The site addressed on this Bacteroidota thioesterase posed a mixed chemical problem. Much of it was a loop in which arginines lay among valines and a proline, so a binder had to accommodate positive charge, exposed backbone and nonpolar surface within a small area. The binder was an antibody Fv, numbered here sequentially along each chain. All structures and binding effects were computed estimates that would need confirming by experiment.

Target: MVKYVNKIRVRYNETDKMGIVYHGNYAVYFEASRLEMLRSRGLSYREMEEMGVMLPVAELKVKYIKSAYYDDVLDVEVTLRQKPSVRVLFDYSITNQNGELVATGSVTLACVDAVTRRPCRAPEYFLKCFPEFE

Starting Fv: VH: EVKLQESGGGLVQPGGSMKLSCVASGFTFSEYYMSWVRQSPEKGLEWVAEIGTPFFNYATHYAESVKGKFIISRDDSKSRLYLQMNSLRAEDTGIYYCVLLSEEDPDFDYWGQGTSVTVSS VL: DIQLTQSPAFMAASPGEKVTITCSVSSSIKTDKLHWYQQKSETSPKPWIYGTSNLASGVPVRFSGSGSGTSYSLTISSMEAEDAATYYCQQTYTVEITFGGGTKLEIK

Structure prediction before any mutation:
Amino acid sequence: MVKYVNKIRVRYNETDKMGIVYHGNYAVYFEASRLEMLRSRGLSYREMEEMGVMLPVAELKVKYIKSAYYDDVLDVEVTLRQKPSVRVLFDYSITNQNGELVATGSVTLACVDAVTRRPCRAPEYFLKCFPEFE
Amino acid sequence: EVKLQESGGGLVQPGGSMKLSCVASGFTFSEYYMSWVRQSPEKGLEWVAEIGTPFFNYATHYAESVKGKFIISRDDSKSRLYLQMNSLRAEDTGIYYCVLLSEEDPDFDYWGQGTSVTVSS
Amino acid sequence: DIQLTQSPAFMAASPGEKVTITCSVSSSIKTDKLHWYQQKSETSPKPWIYGTSNLASGVPVRFSGSGSGTSYSLTISSMEAEDAATYYCQQTYTVEITFGGGTKLEIK
């Protein structure tokens, strides 16, 4: 497995009337953090689409454990669970500045050929960015 | 164990119609693209049509040679794949295979035994 | 659409001989979209090599695949009697899937 930590500071417009991060924003935090993990390996969604692969979300799970508030600093730990194939599996663990667990989750992405729109395997150029699996 | 069993082939006159059926078992049928591939001595292997899953809105694609003549369909509740063949011609003669072609997992690339279609006057 | 031309259409090889079968593609494709099937008499085709060079389950290591762009090949390092079959290349790069015409390989 491969891990990456993205730091996100909670903005005022991300909180609801209760002063708590709106539940939908955890999906945004997950997406932002996996994109940063990919960029840290020299890979972007735009480049993958230009090379013929799309990564639509097939499944999103979130477990809300503890509220996060405006100006909290969240450590979003992204784990690439296993070698990508026809699916890319991400697990997430979010802790606040005090080390407290805020949320966990998972995202399953499907690899899809952009031209044929058929399911496909993760391409070699993606796999080469994660040599820990080979 | 994955099994694909075709039926519905036989002899048909030019201009006639025929419907092929394939019964699938041993896997979750609705999760996989299904295809028809035919084989003849003259043309060898020829991909005919495919039909996608609910995730892909049951998208269909056809070889240019059969577009407008053949209709692929599926019934996921019965794990069945169909091929309605219309306006049949001699060049449509061959063995028709029900196929699970999986770029996702090559261990799930399965072919049935085939059903023979003969278009002859 | 993309046309695949296999060469030779026929060949025979003695046990132990190196065999090379080629597949020429009418325009450049990606290597992960070129595949090989083996078909023996009175059976349906079986996946043999996928993504140019990856052996399907149960395929002997004497088989290998290579190529890029418009030129691909299947190689048997040392021919055995059980390798006698017809071999087809296939491309899945475009929406319309196409196959080569096949290479019938016999044992001498």

## Round 1: light 95 and 97

For light V95S with light I97A, predicted binding was far lower. In the starting design, light Val95 had rested against target Thr116 and hydrogen-bonded through its backbone to Arg118, which light Ile97 also touched. The variant could not be placed reliably on the target. Both mutations removed branched hydrocarbon, suggesting that this loop needed nonpolar support, although their effects could not be separated.

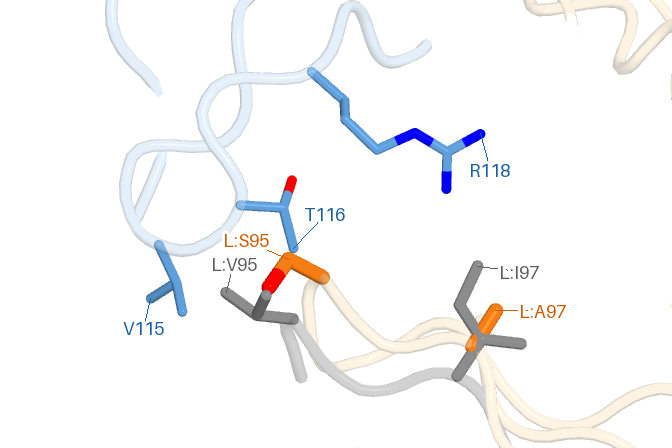
Light V95S and I97A beside target Val115, Thr116 and Arg118, with old side chains gray, new ones orange and target residues blue. Throughout, dashed lines are the polar contacts of just the one model drawn; the text follows the consensus of the predictions, so the two can differ.

## Round 2: heavy 50 and 104

Heavy E50T with heavy E104P lowered predicted affinity. Heavy Glu50 had formed a salt bridge with target Arg118, and the backbone of heavy Glu104 had hydrogen-bonded to Arg121. No dependable pose emerged. Threonine lacks the charge, while proline restricts the backbone and has no amide hydrogen, so either could have been responsible.

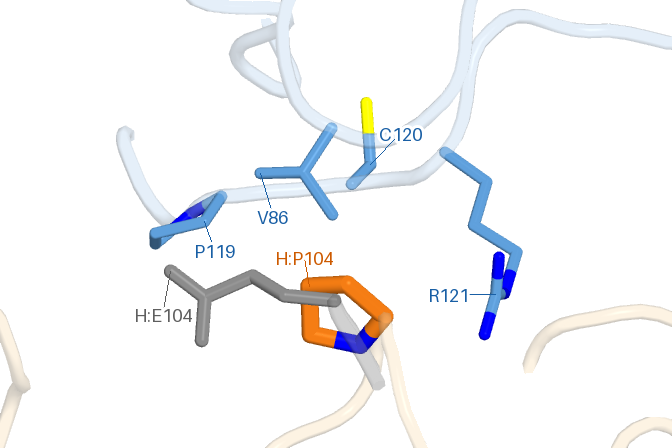
Heavy E104P with target Val86, Pro119, Cys120 and Arg121.

## Round 3: heavy 56 and light 95

With heavy F56W and light V95Y, modelled binding deteriorated. Heavy Phe56 had lain against target Val112, and light Val95 against Thr116. The larger rings may have crowded these contacts, but the variant's position was too uncertain to tell.

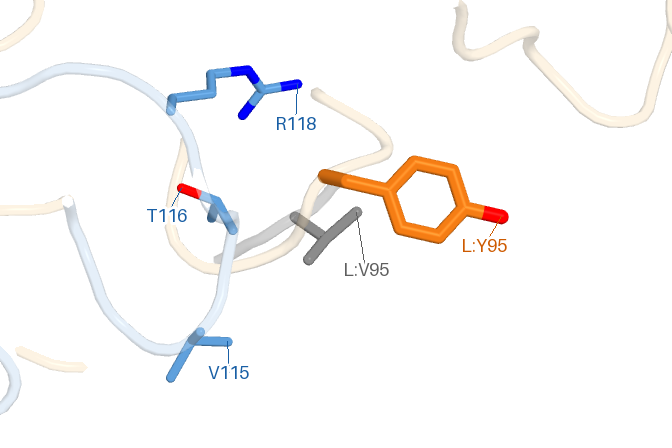
Light V95Y with target Val115, Thr116 and Arg118.

## Round 4: heavy 50 and light 50

Predicted binding by the heavy E50Q, light Y50K variant trailed that of the running best. Glutamine kept the size of heavy Glu50 but not its charge for target Arg118. Lysine replaced a ring that had touched target Arg121 with a like charge. Both changes plausibly weakened electrostatic attraction, though again the pose was unresolved.

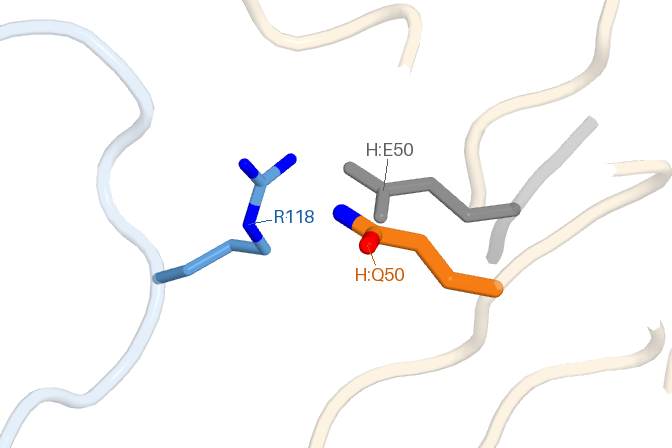
Heavy E50Q with target Arg118.

## Round 5: heavy 105 and light 93

For heavy D105N with light Y93F, computed binding was steady. Heavy Asp105 had only grazed target Arg121, and asparagine made no lasting contact. Light 93 brushed Val115 and Thr116 with or without its hydroxyl. Heavy Pro106 lost its contact with Arg121 at no evident cost, and the starting design remained the running best.

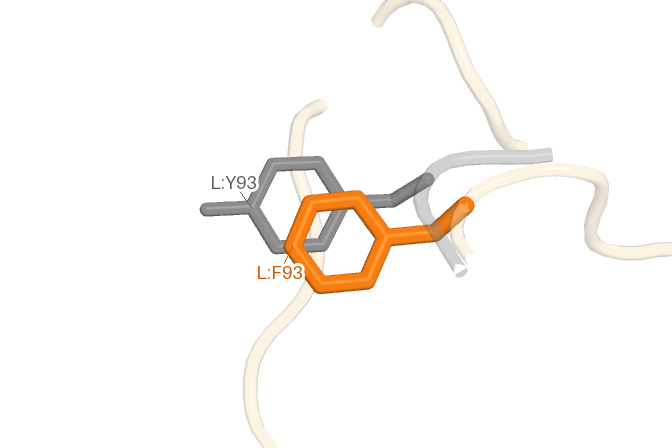
Light Y93F, with no target residue near enough to be drawn.

## Round 6: heavy 106 and 109

Heavy P106Q with heavy D109E raised predicted affinity, and both were carried forward. Heavy Pro106 had leaned on target Arg121, whereas glutamine, with its flexible polar side chain, hydrogen-bonded to the backbone of Pro119. Heavy 109 had no lasting contact in either form.

Nearby, heavy Leu101 met target Arg118, heavy Glu103 met Pro119, and heavy Asp105 gained a salt bridge with Arg121, although heavy Glu50 no longer packed against Arg118. Replacing the proline may have let CDR-H3 settle differently, but this round could not apportion the gain.

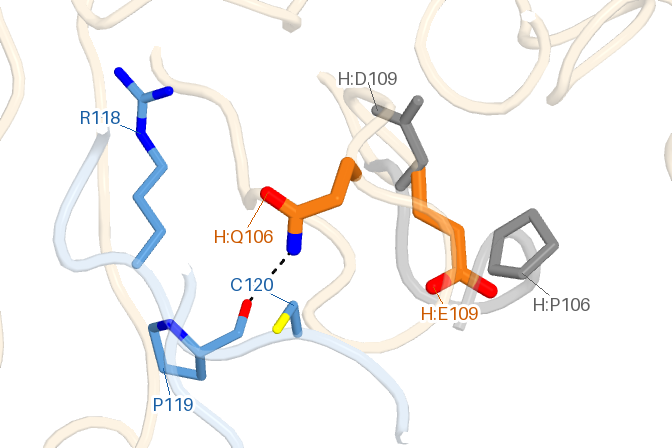
Heavy P106Q and D109E with target Arg118, Pro119 and Cys120, the old binder superposed on the new pose.

## Round 7: light 93

With light Y93N, predicted binding remained essentially unchanged, and the mutation was not kept. Tyrosine had skimmed target Thr116, and asparagine skimmed Val115 and Thr116. Together with round 5, this marked the position as peripheral. A salt bridge between heavy Glu103 and target Arg87 disappeared without apparent penalty.

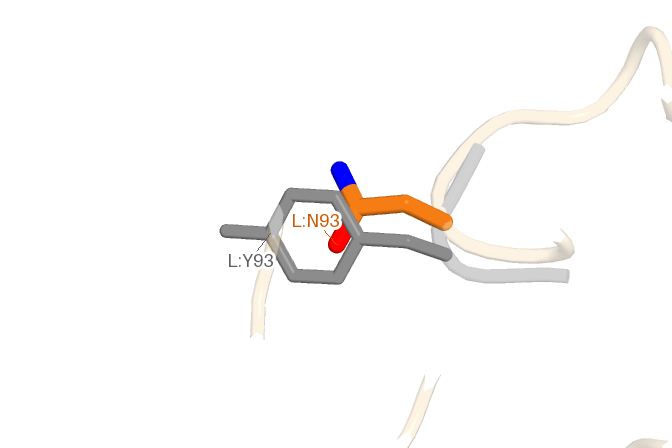
Light Y93N, with no target residue close enough to appear.

## Round 8: heavy 106

Modelled binding by the heavy Q106G variant fell behind that of the running best. Glycine lost the hydrogen bond to the backbone of target Pro119, and heavy Glu104 lost its backbone bond to Arg121. This single mutation supported a role for the glutamine itself, since flexibility at this position was evidently not enough.

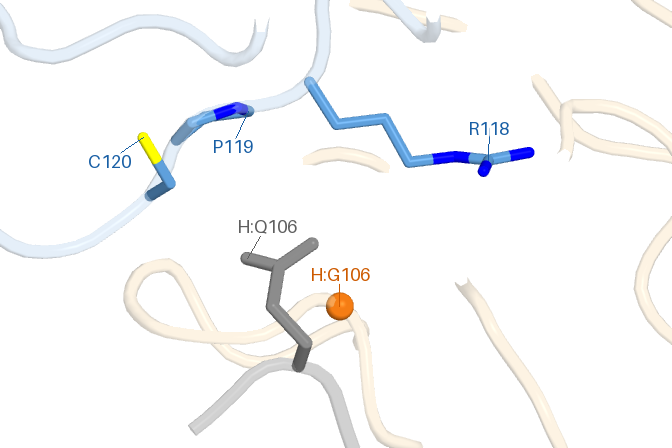
Heavy Q106G with target Arg118, Pro119 and Cys120.

## Round 9: heavy 56 and 105

For heavy F56P with heavy D105L, predicted binding was lower. Heavy Phe56 had covered target Val112 and Pro119, whereas proline held neither, and heavy Phe55 left Pro56 and Val57. Leucine barely reached target Arg121, where aspartate had formed a salt bridge, and heavy Glu104 lost its backbone bond there too. A hydrogen bond from light Lys30 to the backbone of target Met51 apparently did not offset these nonpolar and ionic losses.

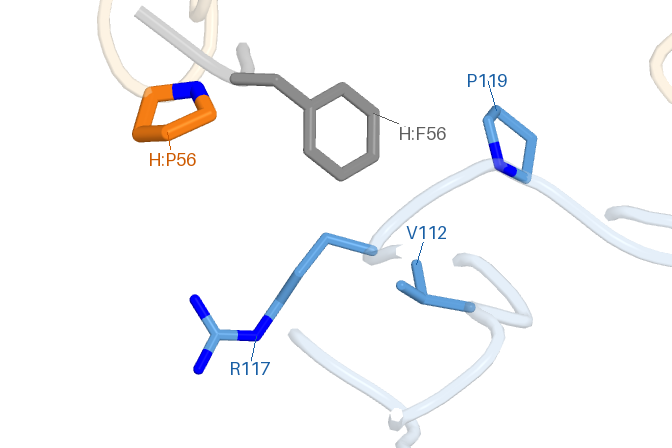
Heavy F56P with target Val112, Arg117 and Pro119.

## Round 10: heavy 33

Heavy Y33W increased predicted affinity and joined the running best. Tyrosine had hydrogen-bonded to the backbone of target Arg117 while touching Arg118 and Pro119. Tryptophan gave up that bond but lay against all three, its broad ring plausibly suiting the arginine stems and the proline. Heavy Phe55 also reached target Ala110, while heavy Leu101 drew back from Arg118.

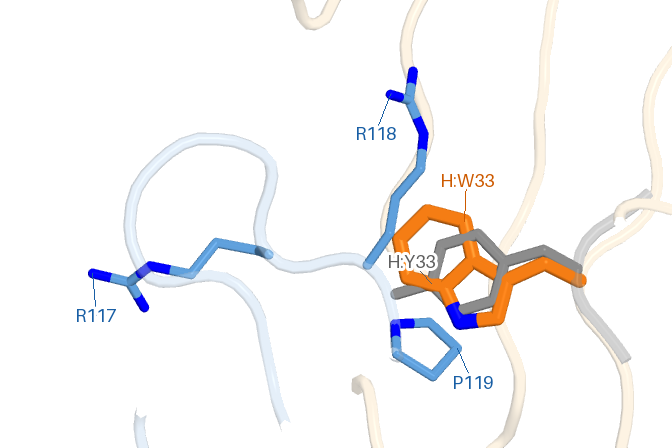
Heavy Y33W with target Arg117, Arg118 and Pro119.

## Round 11: heavy 33

With heavy W33S, computed binding stayed about the same, and tryptophan was retained. Serine lost the ring's contacts with target Arg117, Arg118 and Pro119. Heavy Glu103 also left Pro119, and heavy Glu104 lost its backbone bond to Arg121. However, heavy Glu104 reached Val86, heavy Gln106 reached Arg118, and light Asp32 formed a salt bridge with Arg121. This rearrangement may have compensated, so ring size alone could not explain round 10.

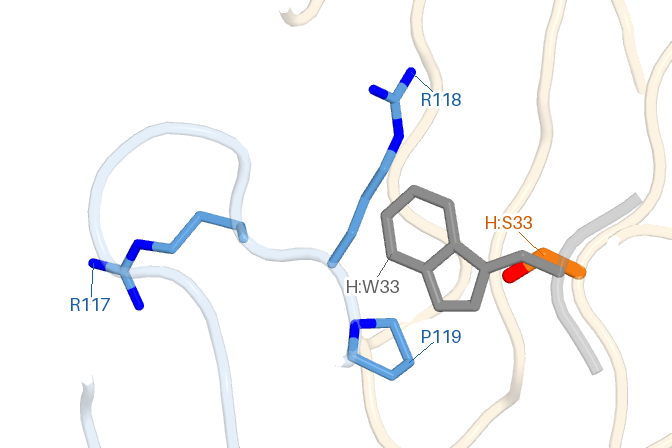
Heavy W33S with target Arg117, Arg118 and Pro119.

## Round 12: heavy 104 and light 94

Predicted binding by the heavy E104K, light T94D variant was weaker than that of the running best. Heavy Glu104 had held target Arg121 by packing, a backbone hydrogen bond and a salt bridge. Lysine kept none of these, and heavy Asp105 lost its salt bridge too. Light 94 still bonded to Arg118 through its backbone. Charge repulsion at heavy 104 was therefore the likelier cause, though it was not tested alone.

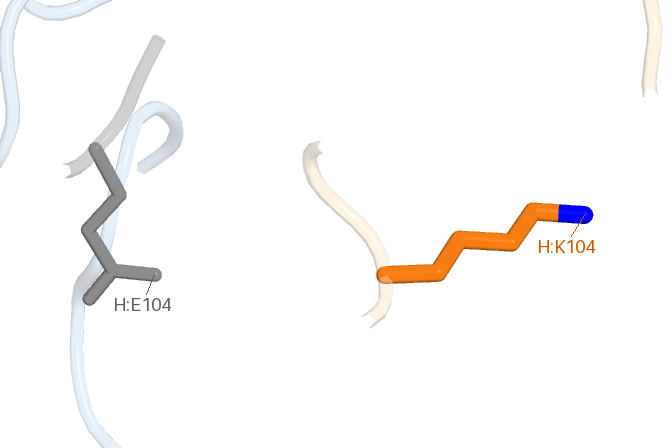
Heavy E104K with the old binder superposed on the new pose and no target residue near enough to be drawn.

## Round 13: heavy 101 and light 96

For heavy L101T with light E96Q, predicted binding was higher, and both were carried forward. Heavy Leu101 had only brushed target Arg118, light Glu96 had no lasting contact, and neither replacement engaged the target. Elsewhere, heavy Glu104, Asp105 and Gln106 gained packing against Val86, Arg121 and Arg118, respectively. Heavy Trp33 left Arg117, and heavy Glu104 lost its salt bridge and backbone bond to Arg121. The effect seemed indirect, and the contacts did not clearly explain it.

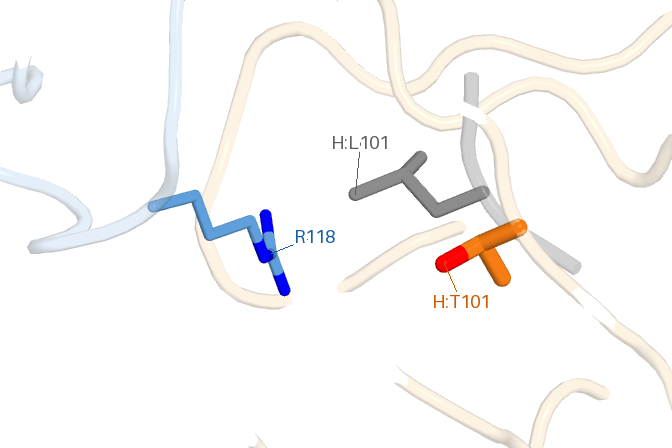
Heavy L101T with target Arg118.

## Round 14: heavy 32 and 103

Heavy Y32H with heavy E103L reduced predicted affinity. Neither residue at heavy 32 held the target. Heavy Glu103 had touched Val86 and Pro119 and formed a salt bridge with Arg87, whereas leucine kept only Pro119. Heavy Glu104 and Asp105 stopped packing against Arg121, as did heavy Gln106 against Arg118, while light Lys30 and Lys33 gained polar contacts with Met51 and Asp113. Because the Arg87 bridge had been dispensable in round 7, the wider loosening of CDR-H3 may have mattered more.

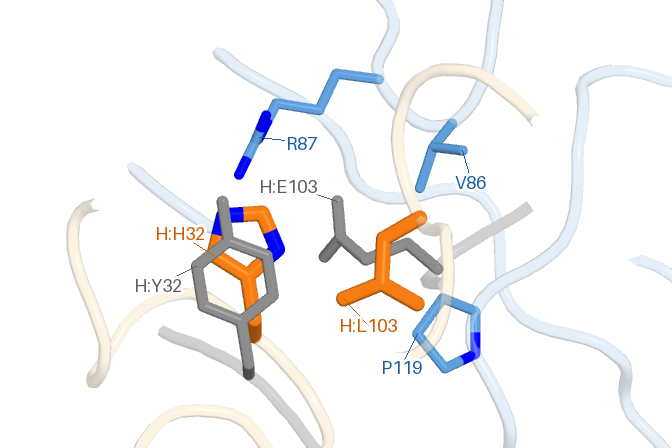
Heavy E103L and Y32H with target Val86, Arg87 and Pro119.

## What the target favored

The best design came from round 13 and carried heavy Y33W, L101T, P106Q and D109E with light E96Q. Its predicted binding was far stronger than that of the start, with moderate confidence in the modelled interface.

Final Fv: VH: EVKLQESGGGLVQPGGSMKLSCVASGFTFSEYWMSWVRQSPEKGLEWVAEIGTPFFNYATHYAESVKGKFIISRDDSKSRLYLQMNSLRAEDTGIYYCVLTSEEDQDFEYWGQGTSVTVSS VL: DIQLTQSPAFMAASPGEKVTITCSVSSSIKTDKLHWYQQKSETSPKPWIYGTSNLASGVPVRFSGSGSGTSYSLTISSMEAEDAATYYCQQTYTVQITFGGGTKLEIK

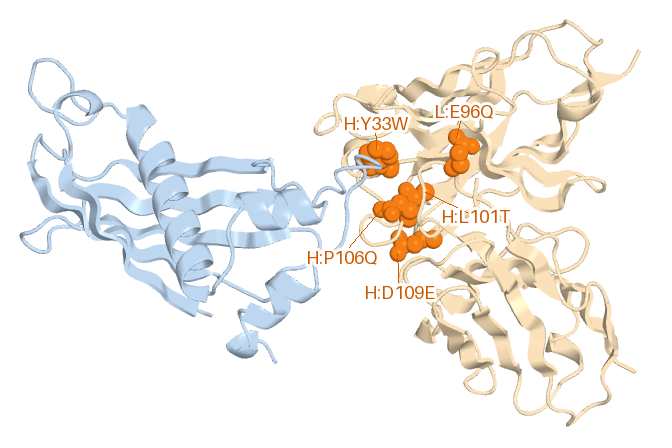
The final complex, with the target pale blue, the binder pale orange and side chains that differ from the start as orange spheres.

The predictions favored acidic side chains facing the target's arginines: heavy Glu50 at Arg118, heavy Glu103 at Arg87, and heavy Asp105 and light Asp32 at Arg121, with heavy Glu104 alongside. They also favored glutamine at heavy 106, bonded to the backbone of Pro119. Nonpolar contact came from heavy Phe55 over target Pro56, Val57, Ala58 and Ala110, heavy Phe56 over Val112 and Pro119, and light Val95 and Ile97 against Thr116 and Arg118. The backbones of light 94 and 95 held Arg118 as well. Heavy 33 did better as tryptophan than as tyrosine but also accepted serine, and light 93 was tolerant.

The predictions argued against glycine at heavy 106. With less certainty, because the mutations came in pairs, they also disfavored placing lysine near Arg121, removing the acids at heavy 50, 103 or 104, and resizing the nonpolar residues at heavy 56 and light 95 and 97.